Engineer: The target is an ACT domain-containing protein from Entotheonella. How can a minibinder satisfy a site that mixes strand edges, hydrophobic side chains and charges of both signs?

Target: MSCILRIILNSVNSLDEFKSIFSDNNIEIRHLNSDKSKYVILLEFNENIILDTLESYIEANQSDIISYRFIISIDTEYDTRIIDVPDNVVEAIRRLGGDVRFKYTFIDEDMDEDMDES

Starting binder: NYDEDNPDEPGTVTPKIEFPKVKTFLIEEDEDYKVYLPVDTYKDKDGKYKMRLTITRKRKPKQ

The predicted pose of the binder on its target:
Amino acid sequence: MSCILRIILNSVNSLDEFKSIFSDNNIEIRHLNSDKSKYVILLEFNENIILDTLESYIEANQSDIISYRFIISIDTEYDTRIIDVPDNVVEAIRRLGGDVRFKYTFIDEDMDEDMDES
Amino acid sequence: NYDEDNPDEPGTVTPKIEFPKVKTFLIEEDEDYKVYLPVDTYKDKDGKYKMRLTITRKRKPKQ
Repeated sequence: MSCILRIILNSVNSLDEFKSIFSDNNIEIRHLNSDKSKYVILLEFNENIILDTLESYIEANQSDIISYRFIISIDTEYDTRIIDVPDNVVEAIRRLGGDVRFKYTFIDEDMDEDMDES
Repeated sequence: NYDEDNPDEPGTVTPKIEFPKVKTFLIEEDEDYKVYLPVDTYKDKDGKYKMRLTITRKRKPKQ
């Protein structure tokens, strides 16, 4: 299970501030594919994220933030998996709000079993 | 020849997160399988907010 916070910005000043504050975090920065005047930040959400810092950045740059979204990715080799979302991710979603998107992949090791009739 | 409520996008879902509880979703259906992603949000006994995901793939009857 992984979690990424995706932030879309319309300001290079807000982008540069993000880079400065979160320089020690794992971030990826791109232009938005549908509108190259906008920036996309992908922040890997892990135990090193300081929520007070992230919340302060969002509040200070609210006018330049178009949107932000949590993206939770799940892989499983089983037909059923139960996942408890890490407490810091749950707290971030609760404090920051925004949309949560779930992505999933079922990993099939034996395709013959998937094609059998039961 | 598929008879289902279509999800917005295969392999993804964007529920609105409301505490304390979010309902089960059918998020994908094809010829062989149905996929569900119930998201359960709740407070534990210490008042902490929790989130539990259950991803389930069920094989459809062939007859």

Analyst: This binder pairs backbones with two target strands, covers the target's Phe102 and Tyr104, and adds salt bridges. Every structure and binding effect discussed here is computed, not measured.

Engineer: What do the binder mutations Pro15Val and Thr56Ile do?

Analyst: The candidate ranks far higher and becomes the best design so far. Unlike proline, valine has a backbone NH, and it gains a hydrogen bond with target Val100 while still touching Phe102. Binder position 56 hardly meets the target, so better strand pairing is plausible, though neither mutation is isolated.

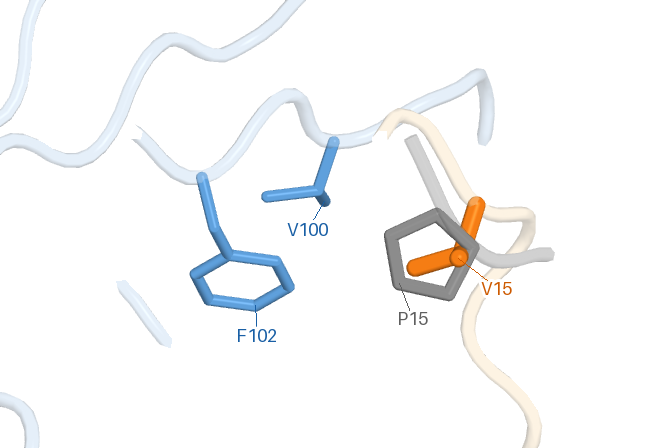
Pro15Val, old side chain gray and new orange, with target Val100 and Phe102 in blue. Only one of the repeated predictions is pictured each time, with dashes for its possible hydrogen bonds; the text counts only contacts that most of the models share.

Engineer: And Glu9Asp, Glu28Lys, Arg52Tyr and Thr54Tyr?

Analyst: They rank about level and are not kept. Salt bridges to target Arg101 and Asp84 disappear, perhaps offset by packing from the new lysine and tyrosines.

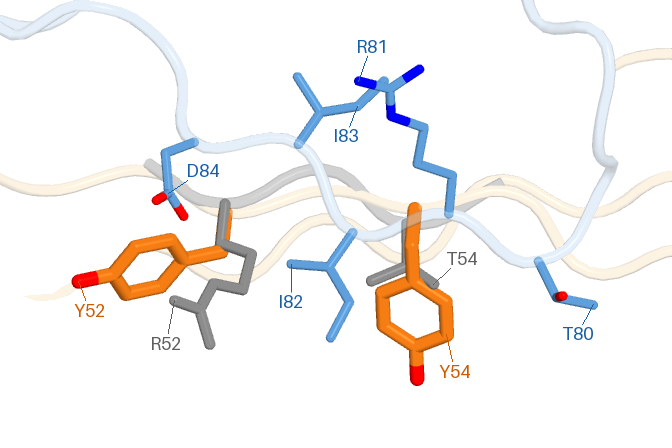
Arg52Tyr and Thr54Tyr beside target Thr80 through Asp84.

Engineer: What about Tyr2His, Asn6Ser, Phe19Met and Leu53Phe?

Analyst: The calculation disfavors them. Histidine loses tyrosine's packing against target Ile4, Leu42 and Ile71, and several links to target Arg101 go. Binder position 53 trades target Phe102 for Ile72 and Ile83. Any of these could contribute.

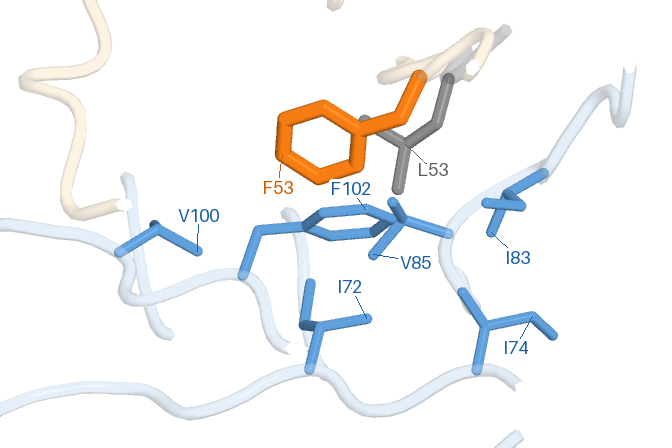
Leu53Phe among target Ile72, Ile83, Val85 and Phe102.

Engineer: How do Asn6Glu, Val13Tyr, Leu37Ile and Arg57Gly fare?

Analyst: They rank far lower. Binder strand positions 13 and 37 stop covering target Phe102, and glycine cannot replace arginine's salt bridge to target Asp79. A new bridge to target Arg6 apparently fails to compensate.

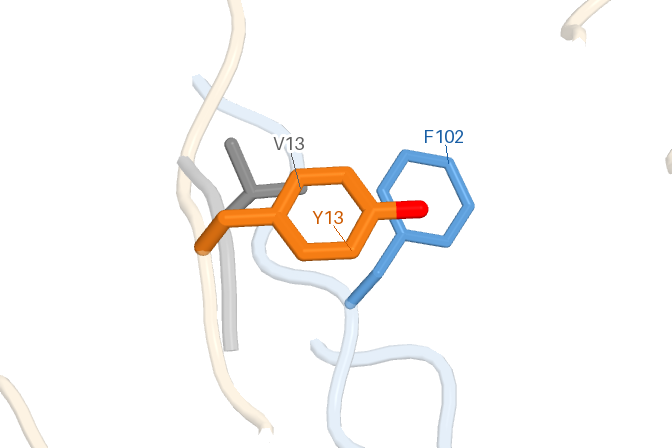
Val13Tyr beside target Phe102.

Engineer: Asp3Gln and Glu4Lys, in the N-terminal loop?

Analyst: The ranking hardly moves, so neither is kept. Hydrogen bonds to target Asn33 and Ser34 vanish along with a salt bridge to Arg30, suggesting these loop contacts contribute little.

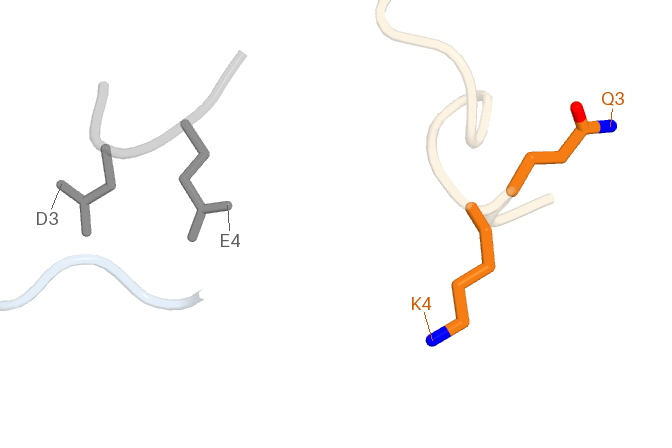
Asp3Gln and Glu4Lys, with the old binder overlaid on the new pose.

Engineer: Asp5Pro, Glu9Leu, Lys48Gln and Leu53Gly?

Analyst: That candidate is computed to be unfavorable. Salt bridges to target Arg6, Arg69, Arg101 and Asp87 are lost. Glycine preserves strand pairing but lacks the side chain that met target Val85 and Phe102, possibly leaving a gap.

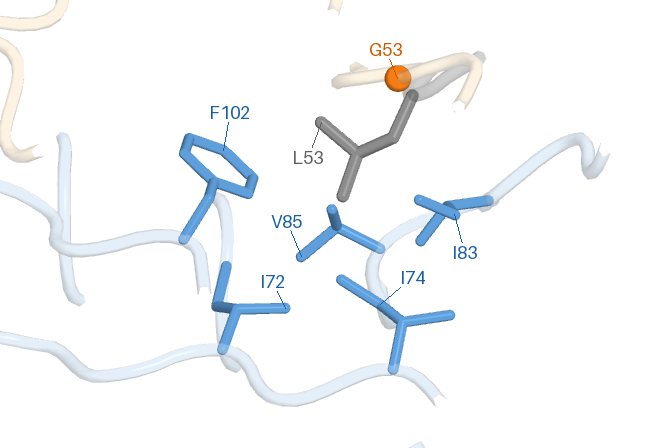
Leu53Gly near target Ile83, Val85 and Phe102.

Engineer: What follows from Glu4Asp, Ile27Val, Leu37Phe and Arg57Val?

Analyst: A far lower rank. Binder Val57 touches target Tyr78 but forfeits arginine's backbone bond and salt bridge with Asp79. That may loosen the strand's end, although binder Phe37 gains contact with target Ile74.

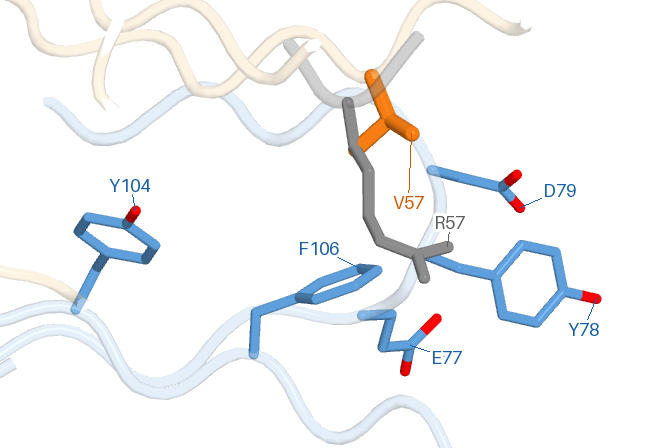
Arg57Val near target Tyr78, Asp79 and Phe106.

Engineer: Phe19Tyr with Val35Glu?

Analyst: The pair is strongly disfavored. Phenylalanine lies against target Val90, Ile93 and Arg94, whereas tyrosine retains only Arg94. Glutamate puts a charge against target Tyr104. Both add polarity where hydrophobic packing is probably preferred.

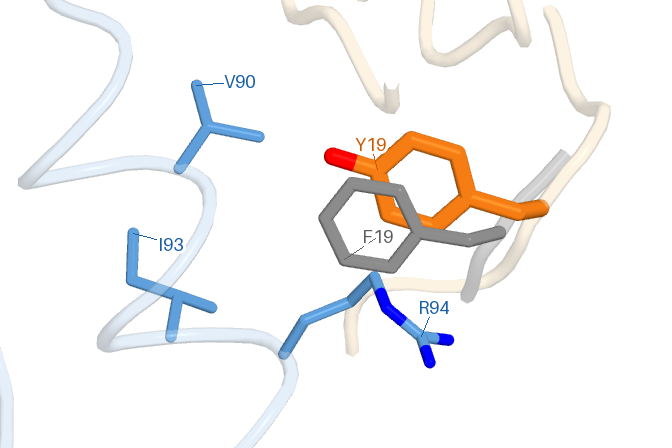
Phe19Tyr beside target Val90, Ile93 and Arg94.

Engineer: Lys50Ala and Arg52Glu?

Analyst: They rank far lower, and the binder cannot be placed reliably. The original strand residues form salt bridges with target Asp87 and Asp84. Removing one positive charge and reversing the other likely spoils that match.

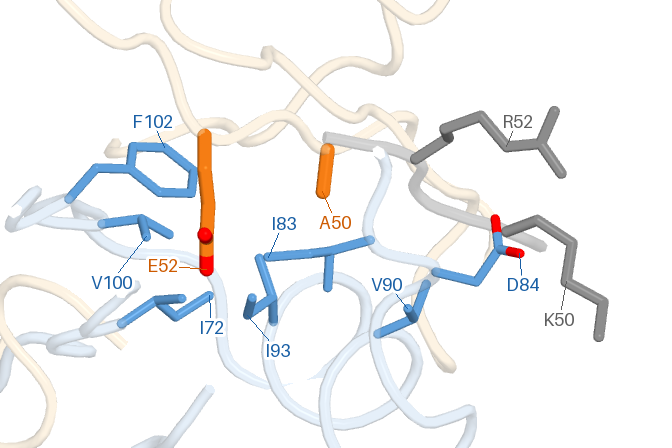
Arg52Glu and Lys50Ala overlaid on the earlier pose, with target Ile83, Asp84 and Val90.

Engineer: How about Glu4Gln and Thr54Gln?

Analyst: They are roughly neutral and are set aside. The loop gives up hydrogen bonds to target Ser34, while binder Gln54 reaches target Thr80 and Ile82, which threonine only grazes.

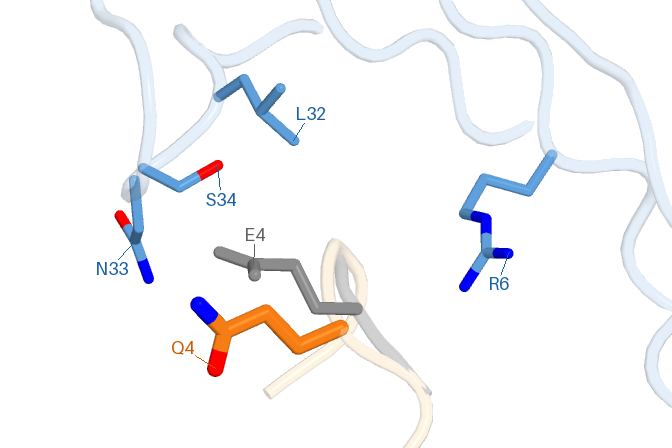
Glu4Gln near target Arg6, Leu32, Asn33 and Ser34.

Engineer: Asp8Asn and Phe25Tyr?

Analyst: This candidate ranks higher and is now the best design so far. Neither position holds a lasting target contact, before or after. Binder Leu53 gains target Ile74 and binder Phe19 loses target Ile93, but the contacts offer no clear explanation.

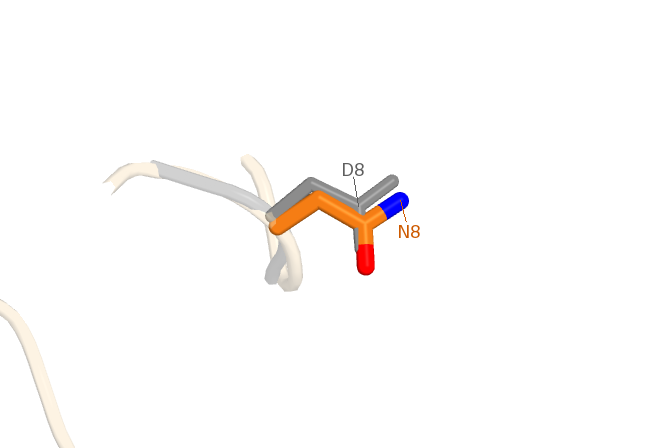
Asp8Asn, with no target residue close enough to show.

Engineer: Pro7Glu and Val15Met?

Analyst: The result is about a tie, so neither stays. Glutamate adds salt bridges to target Arg69 and Arg101, and methionine preserves valine's contacts. Packing lost elsewhere may cancel any benefit.

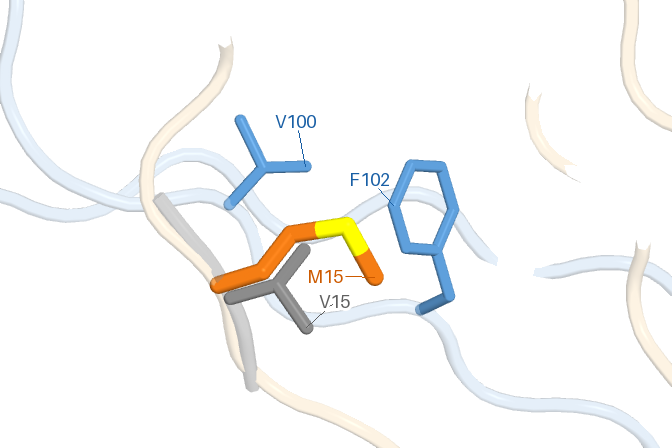
Val15Met beside target Val100 and Phe102.

Engineer: What of Pro20Gly, Glu29Asp, Asp46Lys and Ile55Ala?

Analyst: The calculation favors them, and all four carry forward. Only position 55 steadily meets the target: alanine keeps the backbone bond to target Arg81 and contact with Tyr104, but loses Ile74. That does not explain the gain, and no single mutation can take credit.

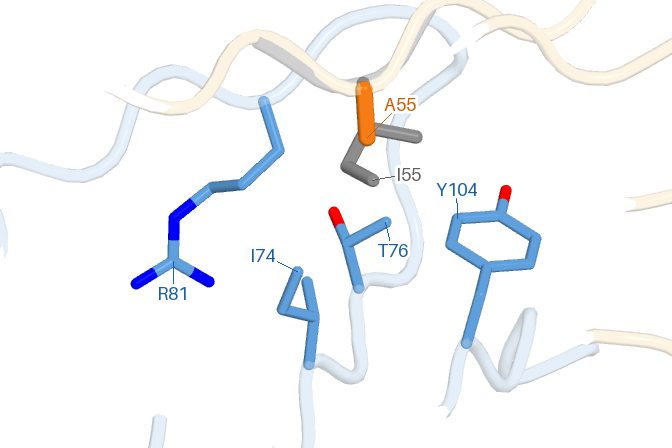
Ile55Ala among target Ile74, Thr76, Arg81 and Tyr104.

Engineer: Tyr49Asn and Ala55Thr?

Analyst: Little changes in rank, and the best design so far stands. Asparagine still touches target Arg94. Threonine regains target Ile74 and adds a hydrogen bond to Arg81's backbone, without a net predicted benefit.

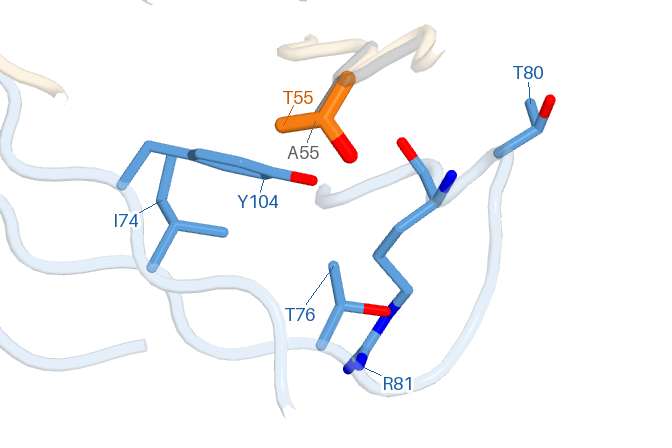
Ala55Thr among target Ile74, Arg81 and Tyr104.

Engineer: Asn6Gln with Ile17Tyr?

Analyst: That is far inferior by the score. Glutamine keeps the backbone bond to target Arg101, while tyrosine retains target Ile93 and Val100 but loses Phe102. Its larger, polar-tipped ring may fit this hydrophobic spot poorly.

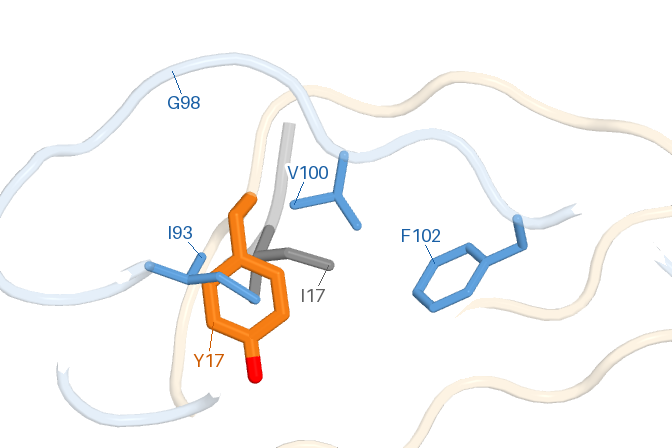
Ile17Tyr near target Ile93, Val100 and Phe102.

Engineer: Glu28Asn and Leu53Tyr?

Analyst: They rank much lower. Binder position 28 has little contact to lose. Tyrosine keeps leucine's partners and adds packing against target Ile72 and Ile83, so crowding or a buried hydroxyl may outweigh the extra contact.

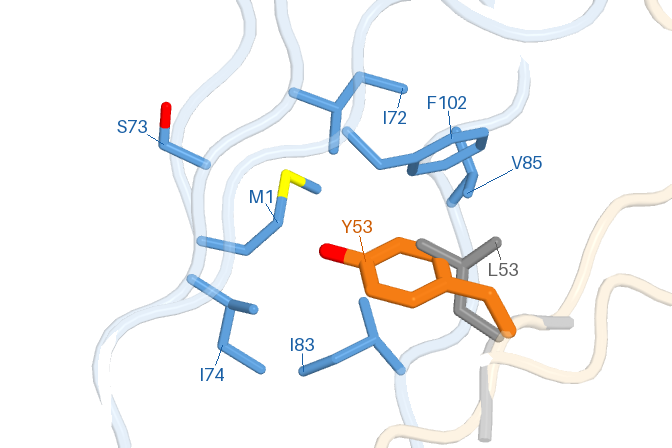
Leu53Tyr among target Ile72, Ile74, Ile83, Val85 and Phe102.

Engineer: And Lys48Pro with Met51Val?

Analyst: These are computed to be highly unfavorable. Valine retains methionine's contacts with target Val85 and Val90. Proline removes a salt bridge to target Asp87 and may distort the binder strand, though the smaller valine could also matter.

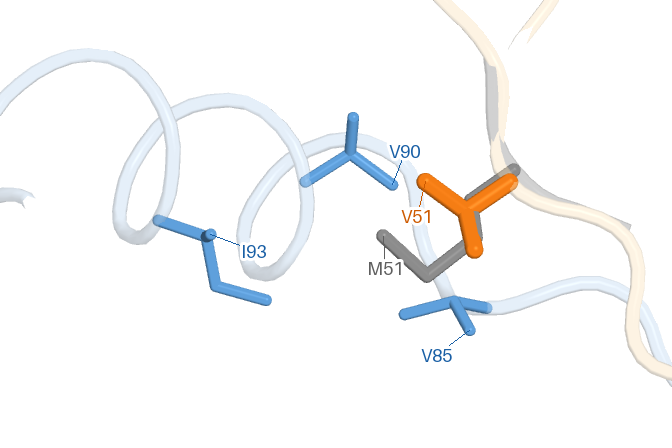
Met51Val beside target Val85, Val90 and Ile93.

Engineer: Glu4Asp, Val15Leu, Ala55Ile and Ile56Thr?

Analyst: The candidate ranks far lower. The shorter aspartate loses hydrogen bonds to target Ser34, while the three strand positions keep their partners. Other candidates tolerate losing those bonds, so the size of this drop is unexplained.

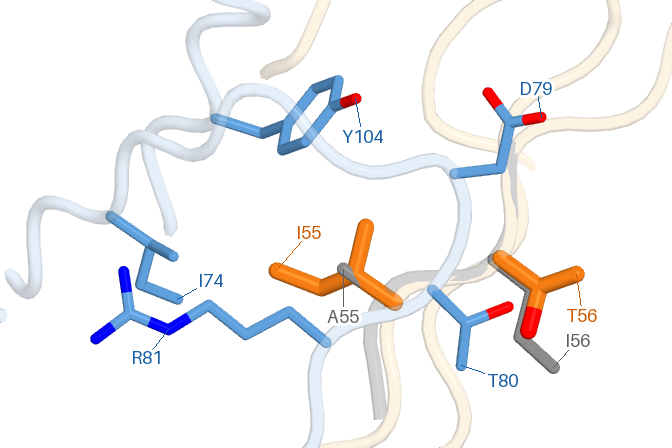
Ala55Ile and Ile56Thr near target Ile74, Asp79, Arg81 and Tyr104.

Engineer: Asn6Asp, Glu9Lys, Tyr49Glu and Leu53Ser?

Analyst: The calculation strongly disfavors them. Lysine replaces a salt bridge to target Arg101 with a like charge near Lys103. Serine hydrogen-bonds to target Tyr104 but loses leucine's packing against Ile74 and Val85. Repulsion and poorer hydrophobic filling are both plausible causes.

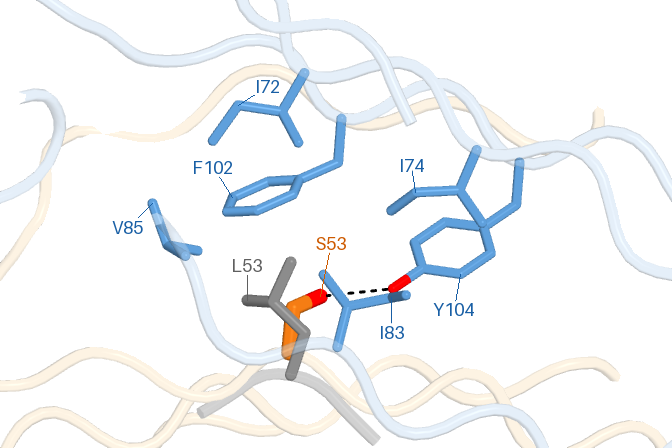
Leu53Ser among target Ile74, Val85, Phe102 and Tyr104.

Engineer: Which design is best overall?

Analyst: The one carrying Asp8Asn, Pro15Val, Pro20Gly, Phe25Tyr, Glu29Asp, Asp46Lys, Ile55Ala and Thr56Ile. It ranks far above the start, with a confidently predicted interface.

Final binder: NYDEDNPNEPGTVTVKIEFGKVKTYLIEDDEDYKVYLPVDTYKDKKGKYKMRLTAIRKRKPKQ

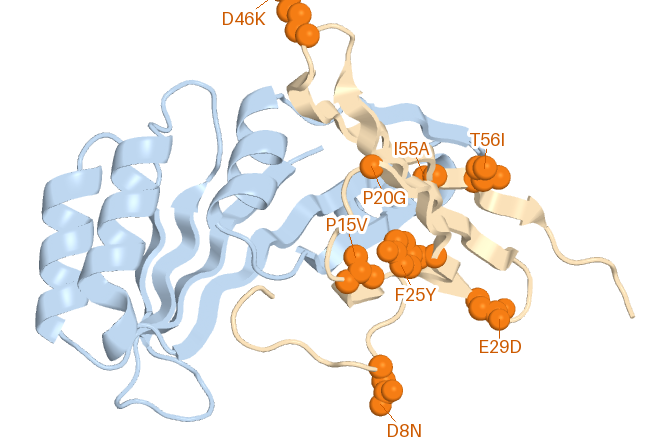
The final complex, target pale blue and binder pale orange, with mutated side chains as orange spheres.

Engineer: So what does this target want from a binder?

Analyst: The predictions favor two paired strands: binder positions 13 and 15 against target Phe102 and Val100, and binder positions 51, 53, 55 and 57 along target Val85 to Asp79. Position 15 appears to need a backbone NH, while alanine suffices at 55.

They also favor hydrophobic binder residues Val13, Ile17, Leu37 and Leu53 around target Phe102, with binder Phe19 and Met51 against the target helix. Positive side chains at binder positions 48, 50, 52 and 57 match target Asp87, Asp84 and Asp79.

Because the mutations come in groups, the cautions are inferences: avoid tyrosine at binder positions 13, 17 and 19, stripping or reversing that row of positive charges, and replacing Leu53 with anything aromatic, tiny or polar. Extra contacts alone do not ensure better predicted binding.